Side-chain swaps in an antibody Fv against a RelE/ParE family toxin

The target, a type II toxin-antitoxin system RelE/ParE family toxin from the Parcubacteria group, possibly one domain of it: MFEISFDSRALKDLQTIPRQSALLLSKVLAIMEGNPFAPELRVKKLEDPLVGYRVRKGDYRILFEVVGKKVFVYAIRHRKDAYR

The starting Fv, numbered sequentially along each chain: VH: EVQLQESGPSLVKPSQTLSLTCSVTGDIDSGFKWSWIRKFPGNKLEYMGYIDYDGDTGYHPSLKSRISITRDTSKNQYYLQLNSVTTEDTATYYCASLPRGVWGAGTTVTVSS VL: DIVLTQSPATLSVTPGDSVSLSCRASQSVGLILHWYQQKSHESPRLLIKYMFVLQSGIPSRFSGSGSGTDFTLSINSVETEDFGMYFCQQSYSDPRTFGGGTKLEIK

Co-folded model of the target and the binder:
């Protein structure tokens, strides 16, 4: 299994997520703990200058990197505000 | 599956150092935080700290001056040291793999003269 | 430290009753809130991750709900095996903290 950790920016992003989106994102996080590249997540690699990967679920996307057995979530953004 | 087992003294005198061992068997390559948690009389739980798979530690701020968590990966053992104990450190001590939500059986430590 | 306040401290019920256990956080923990069960003479058992996600092997009568600071663990039709202690736990901010627990006991 993988350990998920959050950057301070991503923690701040979590404070504003609507309840319906929180349900969807919770399921994504639980799947990522098993395999951050699980097929059902439909992960996309980000293009330069952005680093890592994204998962899109509903109106939100999770931006993350993977090092060893750690998944580092560095942003959770609404589609309109992604990549800020 | 992973199994965790705590061991150490059940009685420690005030001002001494409490030393406990967590022995881990099974799927030990999980790469997660190996944590120490204690449960006080009255059922309050306190997360004491962790050591992760690359040896980095994090400690509860109230314990920072007297706690040490270390490991011996060749033995699959994780260690808790708590210095200068008082009767307020009387508790059941658990080691755990929090990413998996797996805990040891716990060991009760009484701090008394 | 983020304080998690669980209520009630004790909940006395008859098997077959449906119950809700409350956990309130002193500040928003987003969705990073988990639930544990601890039966007498056993180690804690993870029930729910990330507020909503039922863990493998946990009966479907357990469910989680909530938002930000107010969280609920629900048990539909309590069974005799469900009696014990229940703790919420946040991993939003270090130090990780636990609630004070709710004891679910037979009436």
């Amino acid at each position: 299994m993988f350990e998920i950790s959050f950057d301070s920016r991503a923690l701040k992003d979590l404070q504003t997520i609507p309840r319906q989106s929180a349900l969807l994102l919770s399921k994504v996080l639980a799947i990522m703990e098993g395999n951050p590249f699980a097929p059902e997540l439909r992960v996309k690699k980000l293009e330069d200058p952005l680093v890592g990967y994204r998962v899109r679920k509903g109106d939100y996307r999770i931006l993350f990197e993977v090092v060893g057995k750690k998944v580092f979530v560095y942003a959770i953004r609404h589609r309109k505000d992604a990549y800020r | 599956e992973v199994q965790l087992q705590e061991s150490g003294p059940s009685l420690v005198k005030p001002s001494q150092t409490l030393s406990l061992t967590c022995s881990v068997t099974g799927d030990i390559d999980s790469g997660f935080k190996w944590s120490w948690i204690r449960k006080f009389p009255g059922n309050k739980l306190e997360y004491m700290g962790y050591i992760d798979y690359d040896g980095d530690t994090g400690y509860h701020p109230s314990l920072k001056s007297r706690i040490s968590i270390t490991r011996d990966t060749s033995k699959n053992q994780y260690y808790l040291q708590l210095n200068s104990v008082t009767t307020e450190d009387t508790a059941t001590y658990y080691c755990a793999s929090l990413p998996r939500g797996v805990w040891g059986a716990g060991t009760t430590v009484t701090v008394s003269s | 430290d983020i304080v998690l306040t669980q209520s009630p401290a004790t909940l006395s019920v008859t098997p077959g009753d449906s119950v809700s256990l409350s956990c309130r956080a002193s500040q928003s923990v987003g969705l990073i809130l988990h639930w544990y069960q601890q039966k007498s003479h056993e180690s804690p058992r993870l029930l729910i991750k990330y507020m909503f996600v039922l863990q493998s092997g946990i009966p479907s009568r357990f469910s989680g709900s909530g938002s930000g600071t107010d969280f609920t663990l629900s048990i539909n039709s309590v069974e005799t095996e469900d009696f014990g202690m229940y703790f919420c736990q946040q991993s939003y901010s270090d130090p990780r903290t636990f609630g004070g627990g709710t004891k679910l006991e037979i009436k």

All structures and binding effects here are computed predictions, and none has been measured.

What does heavy-chain Y53P + R100F do to affinity for the target?

Result: It lowers predicted affinity. In CDR-H2, Tyr53 rests against the target's Lys70, whereas proline makes no lasting contact. Phe100 in CDR-H3 packs more closely on the target's Met1 than arginine does, but this and new polar contacts from heavy-chain Asp29 apparently fail to compensate. The starting design remains the parent.

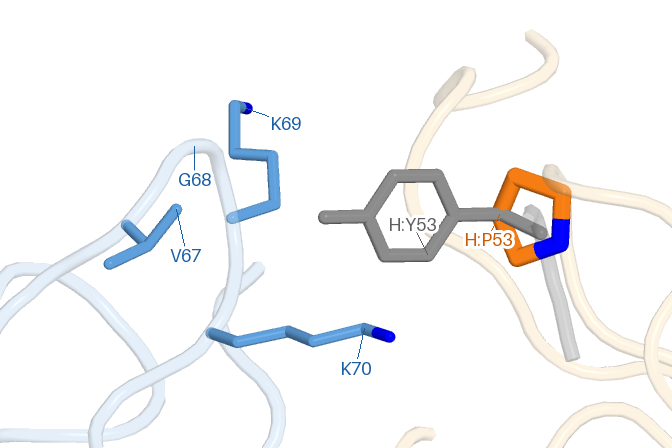
Heavy-chain Y53P near the target's Lys69 and Lys70, with old side chains gray, new ones orange and target residues blue in these close-ups. These views use one predicted model apiece and draw its polar contacts as dashes; the text goes by what most predictions agree on, which may be fewer bonds.

Which direction does binding move with heavy-chain P99A + light-chain L31F?

Result: Upward, by prediction. Leu31 in CDR-L1 touches the target's Leu14, Ala22 and Leu29. Phenylalanine keeps these and adds Leu25 and Ser26, suggesting that its ring fills this largely hydrophobic helical patch better. Ala99 in CDR-H3, like the proline, only grazes the target, though its share of the gain is unknown. This candidate becomes the parent.

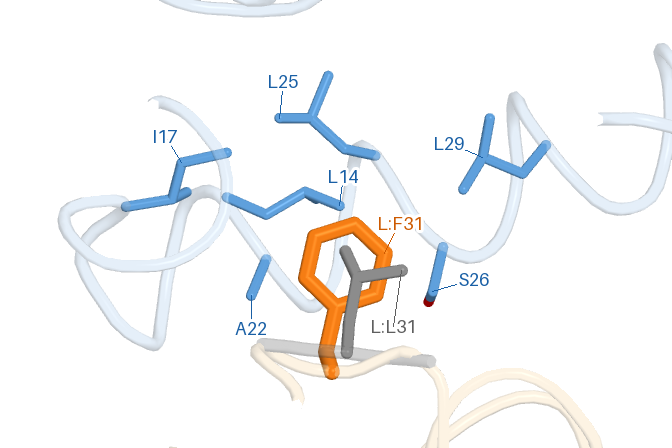
Light-chain L31F among the target's Leu14, Ala22, Leu25, Ser26 and Leu29.

Is binding enhanced by light-chain S28N + G30N?

Result: No, predicted binding is greatly diminished. Both swaps lie in CDR-L1. Asn28 skims the target's Gln15 as serine does, while Asn30 gains packing and a backbone hydrogen bond with the target's Leu14. However, light-chain Phe31 loses the target's Leu25, and heavy-chain Lys33 and Asp54 lose their salt bridges. Replacing the glycine may shift the whole fit.

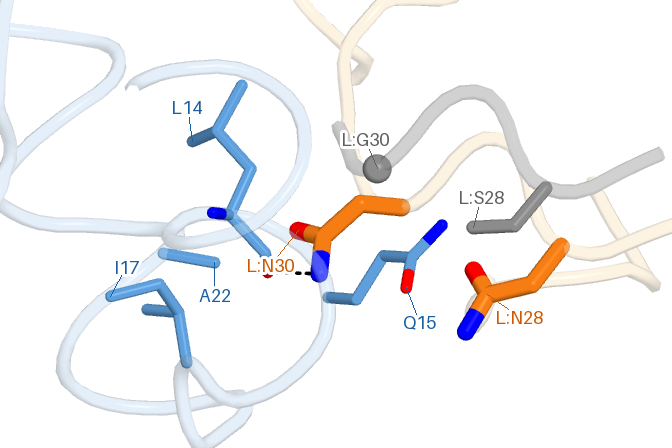
Light-chain S28N + G30N beside the target's Leu14 and Gln15.

Is binding diminished with light-chain F31W + Y50W + F52N?

Result: Yes, sharply in the prediction, with no reliable bound arrangement. The parent's Phe31, together with Tyr50 and Phe52 in CDR-L2, covers the target's helix from Ala22 to Glu33. Two bulky tryptophans may crowd it while asparagine removes a ring, but the new contacts are unknown.

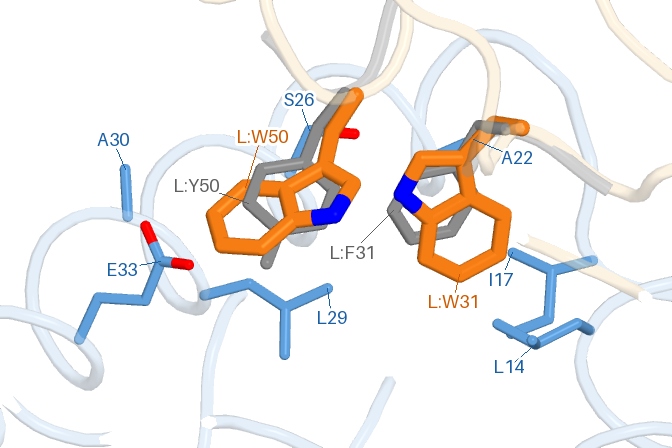
Light-chain F31W + Y50W near the target's Leu14, Ser26, Leu29 and Glu33.

How would light-chain I32L + Y92F change engagement with the target?

Result: It strengthens modelled engagement. Leu32 in CDR-L1 keeps isoleucine's contacts with the target's Phe6 and Leu14. In CDR-L3, Phe92 gives up tyrosine's hydrogen bonds to the target's Gln15 and Leu11 backbone but packs against both residues. Light-chain Ser28 also gains a backbone hydrogen bond with Gln15. Nonpolar fit may matter more here than the hydroxyl, though the swaps are not tested separately. Both pass into the new parent.

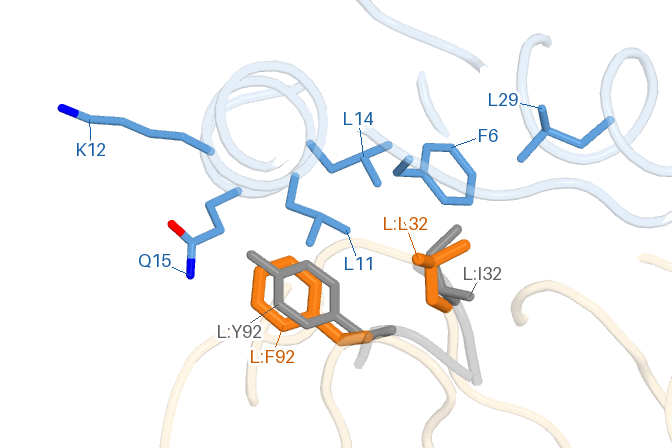
Light-chain I32L + Y92F against the target's Phe6, Leu11, Leu14 and Gln15.

Does heavy-chain I28L + light-chain F52Y bind more tightly or more loosely than the parent?

Result: Neither; it is predicted to bind about as well. Position 28 in CDR-H1 has no stable contact either way. Tyr52 keeps phenylalanine's packing on the target's Ala22 and Leu23 while losing Arg19, so either ring seems acceptable. The parent stays.

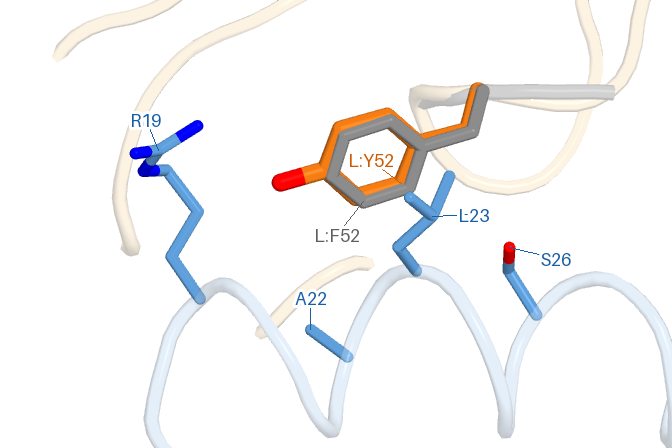
Light-chain F52Y by the target's Arg19, Ala22 and Leu23.

What does light-chain F31V + F52N + F92L do to affinity?

Result: It lowers predicted affinity steeply. Val31 retains only the target's Ala22 from phenylalanine's broad patch. Asn52 merely brushes the target's Leu23 and Ser26, and Leu92 holds Leu11 but loses Gln15. Together, the smaller side chains probably leave too much of the helical surface uncovered.

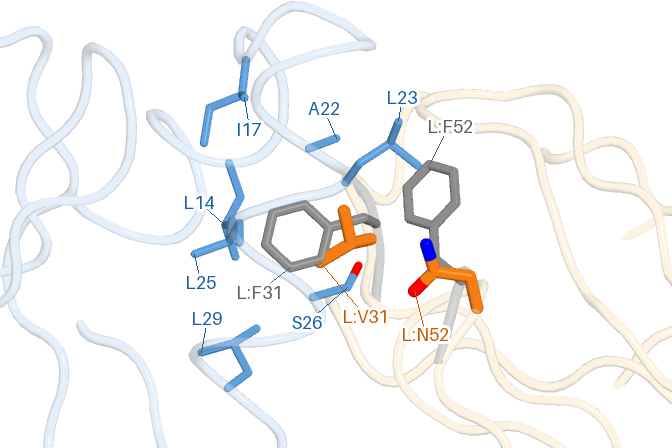
Light-chain F31V + F52N facing the target's Leu14, Ala22, Leu23 and Leu29.

Which way does binding move with heavy-chain D29S + G31F + light-chain Y50R?

Result: Nowhere much; the prediction stays about flat. Arg50 replaces tyrosine's hydrogen bond to the target's Glu33 with a salt bridge, keeps packing on Leu29 and forms a backbone hydrogen bond with Ser26. In CDR-H1, Ser29 loses aspartate's bonds to the target's Met1 and Lys69, and Phe31 only grazes Glu3. Nearby, heavy-chain Lys33 and Asp52 lose salt bridges as new backbone hydrogen bonds appear. Gains and losses may cancel, and the parent is kept.

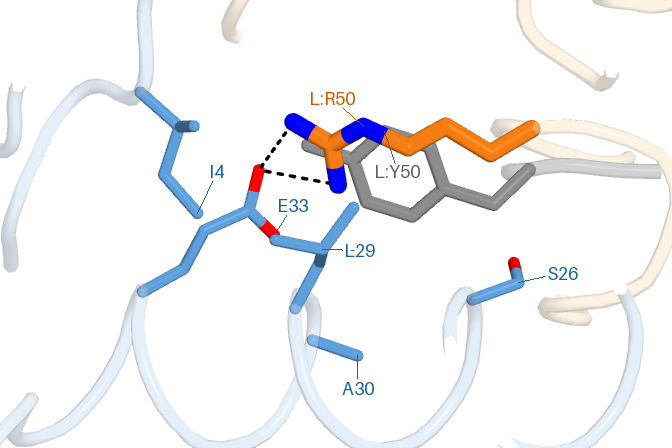
Light-chain Y50R near the target's Ser26, Leu29 and Glu33.

Is binding enhanced by heavy-chain D52E + light-chain Y50T?

Result: No, it is predicted to be much diminished, and the complex cannot be placed with confidence. Threonine is probably too short to span the target's Ser26, Leu29 and Glu33 as Tyr50 does. Glutamate in CDR-H2 preserves the charge that pairs Asp52 with the target's Lys70, but its extra length could also contribute.

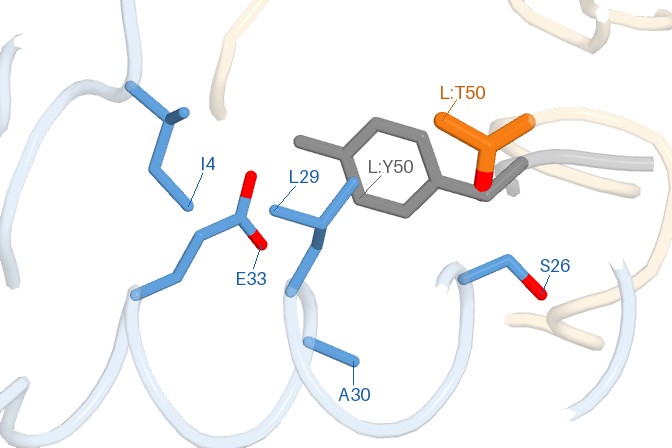
Light-chain Y50T opposite the target's Ser26, Leu29 and Glu33.

Is binding diminished with light-chain S28Q + V53H?

Result: Yes, according to the prediction. Gln28 preserves serine's packing and backbone hydrogen bond with the target's Gln15. In CDR-L2, Val53 sits against the target's Ser26, Lys27 and Ala30, while histidine keeps only Ala30. The larger, more polar ring seems a poorer match for this spot, although Gln28 may share the cost.

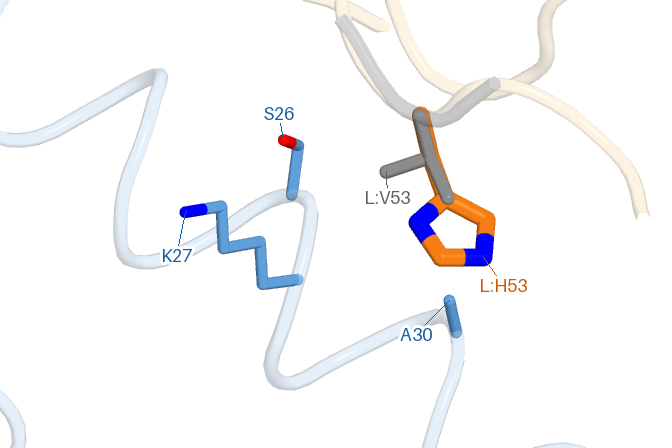
Light-chain V53H beside the target's Ser26, Lys27 and Ala30.

How would heavy-chain Y53E + light-chain L32F + F92L change engagement?

Result: It greatly weakens predicted engagement, leaving no dependable docked structure. The parent's heavy-chain Tyr53 now leans on the target's Lys69, and glutamate offers charge in place of that ring. Phe32 may overfill leucine's space by the target's Phe6 and Leu14, while Leu92 removes the ring beside Leu11 and Gln15. Any of these could be responsible.

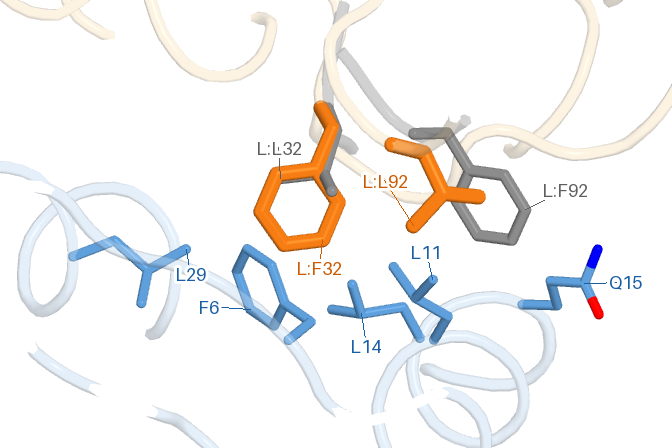
Light-chain L32F + F92L, overlaid on the parent's pose, near the target's Phe6, Leu11, Leu14 and Gln15.

Does heavy-chain K33Y + light-chain S28Q bind more tightly or more loosely than the parent?

Result: More loosely, as computed. Lys33 in CDR-H1 packs against the target's Glu3 and forms a salt bridge with it, while uncharged tyrosine hardly reaches it. Gln28 again preserves the contacts with the target's Gln15, making the lost charge pair the likelier cause.

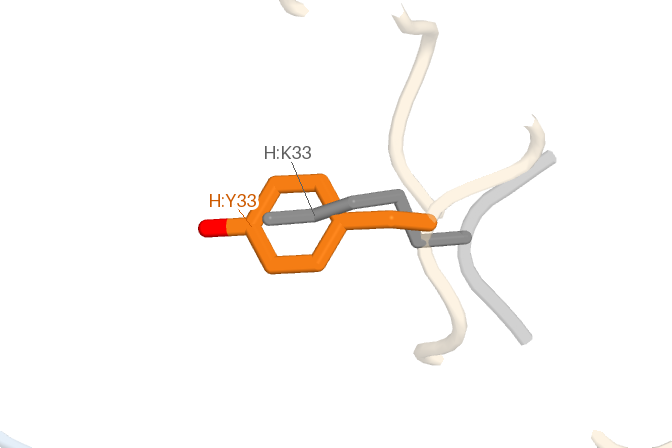
Heavy-chain K33Y, with the parent overlaid on the new pose and no target residue near enough to draw.

What does heavy-chain Y53W + D54N + light-chain G30R do to affinity?

Result: It lowers predicted affinity by a wide margin. Trp53 moves the ring's contact from the target's Lys69 to Gly68, and neutral Asn54 in CDR-H2 forfeits the salt bridge to Lys70. Arg30 adds packing on the target's Leu14 and Gln15, but light-chain Ser28 loses Gln15 and Phe31 loses Leu25. Lost charge and a disturbed CDR-L1 may both count.

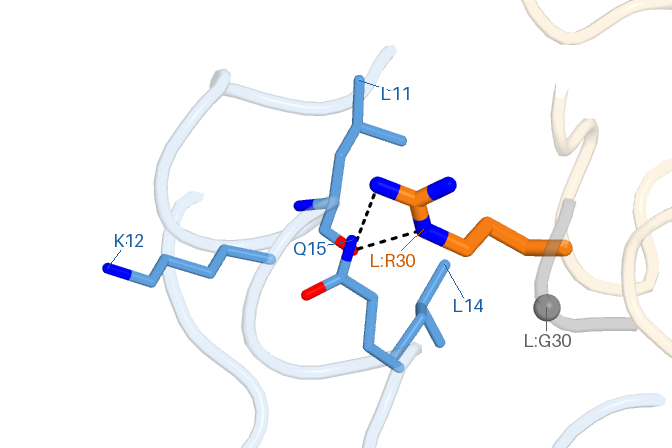
Light-chain G30R next to the target's Leu14 and Gln15.

Which direction does binding move with heavy-chain D56N + light-chain M51A + F52Y?

Result: Upward, in the prediction. Tyr52 packs on the target's Ala22 and Leu23, trading Arg19 for Ser26, and heavy-chain Arg100 gains a hydrogen bond to the target's Met1 backbone. Neither position 56 in CDR-H2 nor 51 in CDR-L2 makes steady contact before or after. Since F52Y appeared earlier in a neutral pair, these two may help indirectly, but the contacts do not settle it. All three swaps enter the parent.

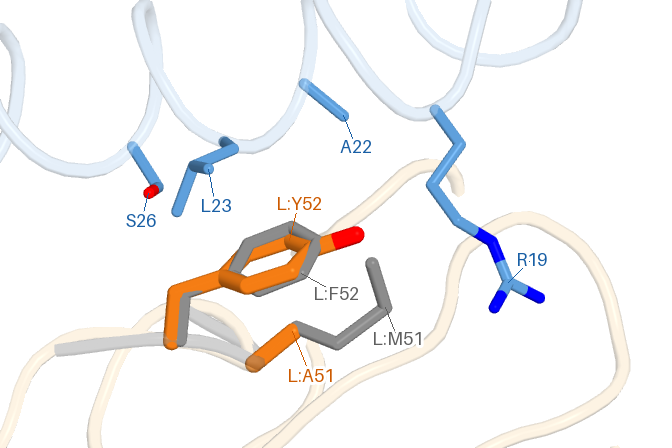
Light-chain M51A + F52Y near the target's Arg19, Ala22, Leu23 and Ser26.

Is binding enhanced by heavy-chain D29R + light-chain S28L + Y50F?

Result: No, modelled binding is diminished. Arg29 gives up aspartate's hydrogen bond to the target's Met1 and brings positive charge close to Lys69, probably causing repulsion. Phe50 keeps tyrosine's packing but lacks the hydroxyl that bonds to the target's Glu33. Leu28 retains the contacts with the target's Gln15, while heavy-chain Lys33 loses its salt bridge and Arg100 its hydrogen bond.

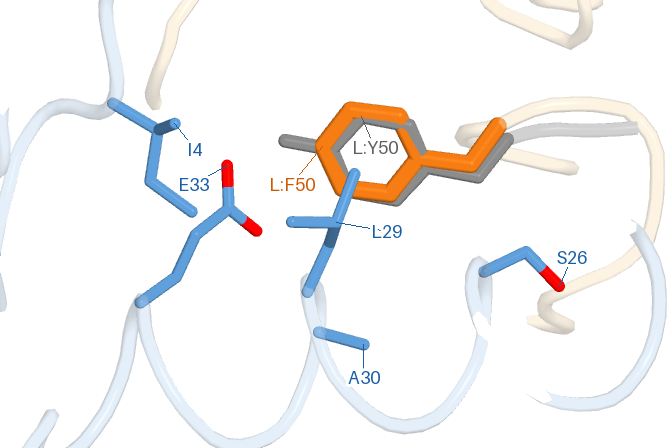
Light-chain Y50F against the target's Ser26, Leu29 and Glu33.

Is binding diminished with heavy-chain R100Y + light-chain F92G?

Result: Yes, it is predicted to drop. Tyr100 still packs on the target's Met1 but lacks arginine's hydrogen bond to that backbone. Gly92 surrenders nearly all the packing on the target's Leu11 and Gln15, plausibly leaving a gap. Heavy-chain Lys33 also loses its salt bridge, and light-chain Ser28 its hydrogen bond.

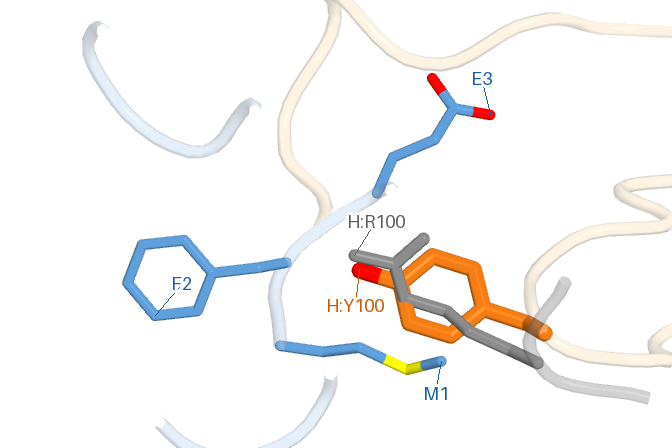
Heavy-chain R100Y by the target's Met1, Phe2 and Glu3.

How would light-chain G30D + L32G + Y52R change engagement?

Result: It severely weakens predicted engagement, and no trustworthy bound structure emerges. Gly32 removes the side chain that meets the target's Phe6 and Leu14. Asp30 adds charge near Leu14, and Arg52 replaces the ring on Ala22, Leu23 and Ser26. Each looks ill suited to a mostly nonpolar surface, though this is inferred from the parent.

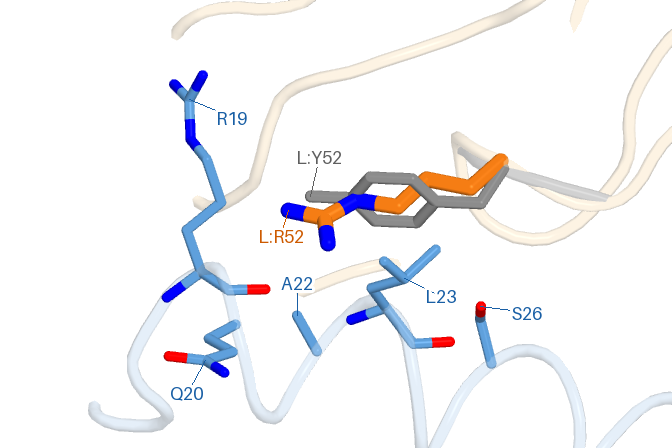
Light-chain Y52R, overlaid on the parent's pose, near the target's Arg19, Ala22, Leu23 and Ser26.

Does light-chain G30V + F92Y bind more tightly or more loosely than the parent?

Result: More loosely, by prediction. Val30 packs on the target's Leu14 and Gln15, which glycine only skims, and Tyr92 restores a hydrogen bond to Gln15. Yet light-chain Leu32 loses the target's Leu14, and heavy-chain Arg100 loses its hydrogen bond to Met1. Once more, a side chain at position 30 may be displacing useful contacts.

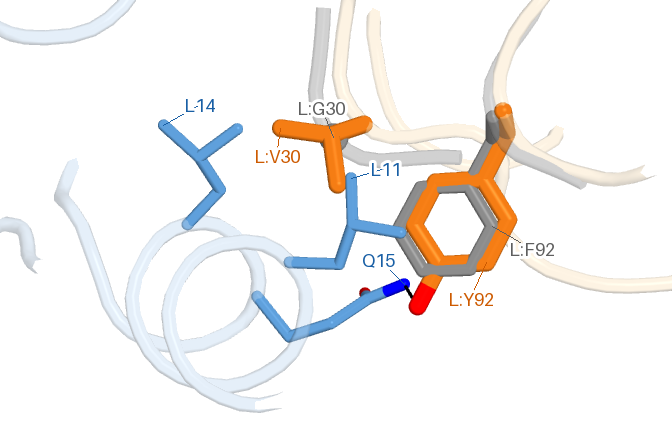
Light-chain G30V + F92Y beside the target's Leu11, Leu14 and Gln15.

The best design overall carries heavy-chain D56N + P99A and light-chain L31F + I32L + M51A + F52Y + Y92F. It is predicted to bind far better than the start, with a confidently modelled interface.

Its sequence: VH: EVQLQESGPSLVKPSQTLSLTCSVTGDIDSGFKWSWIRKFPGNKLEYMGYIDYDGNTGYHPSLKSRISITRDTSKNQYYLQLNSVTTEDTATYYCASLARGVWGAGTTVTVSS VL: DIVLTQSPATLSVTPGDSVSLSCRASQSVGFLLHWYQQKSHESPRLLIKYAYVLQSGIPSRFSGSGSGTDFTLSINSVETEDFGMYFCQQSFSDPRTFGGGTKLEIK

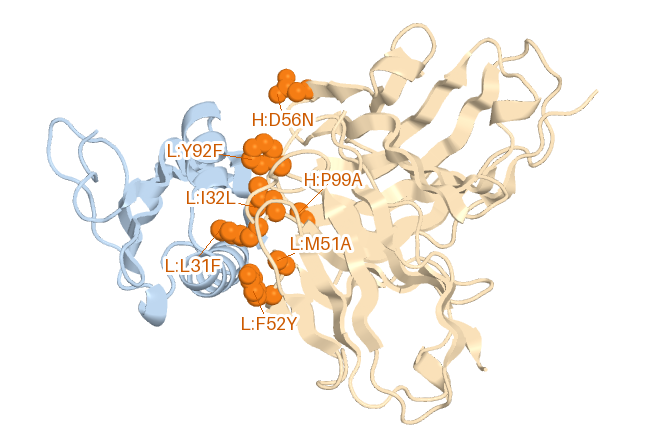
The final complex, with the target pale blue, the binder pale orange and side chains that differ from the start as orange spheres.

On the target's helices, the predictions favor close hydrophobic packing by the light chain. They point to phenylalanine at 31 for the patch around Leu14, Leu25 and Leu29, leucine at 32 for Phe6 and Leu14, and phenylalanine at 92 for Leu11 and Gln15. Position 52 suits an aromatic ring over Ala22 and Leu23, and 53 a compact valine. Position 50 seems to need reach and a polar tip for the target's Glu33, which also pairs with light-chain Lys49. Tyrosine supplies both, and arginine is tolerated in one combination.

Along the target's strands and adjoining loop, the predictions favor complementary polar groups on the heavy chain: Lys33 for Glu3, Asp54 for Lys70, Asp29 near Lys69 and Arg100 for the Met1 backbone.

They disfavor stripping away the light-chain rings, enlarging several packed side chains at once, and placing positive charge beside the target's Lys69. Every candidate that replaces light-chain Gly30 also fares worse, even where it adds local contacts. Because swaps always come in groups, these preferences for individual positions remain inferences.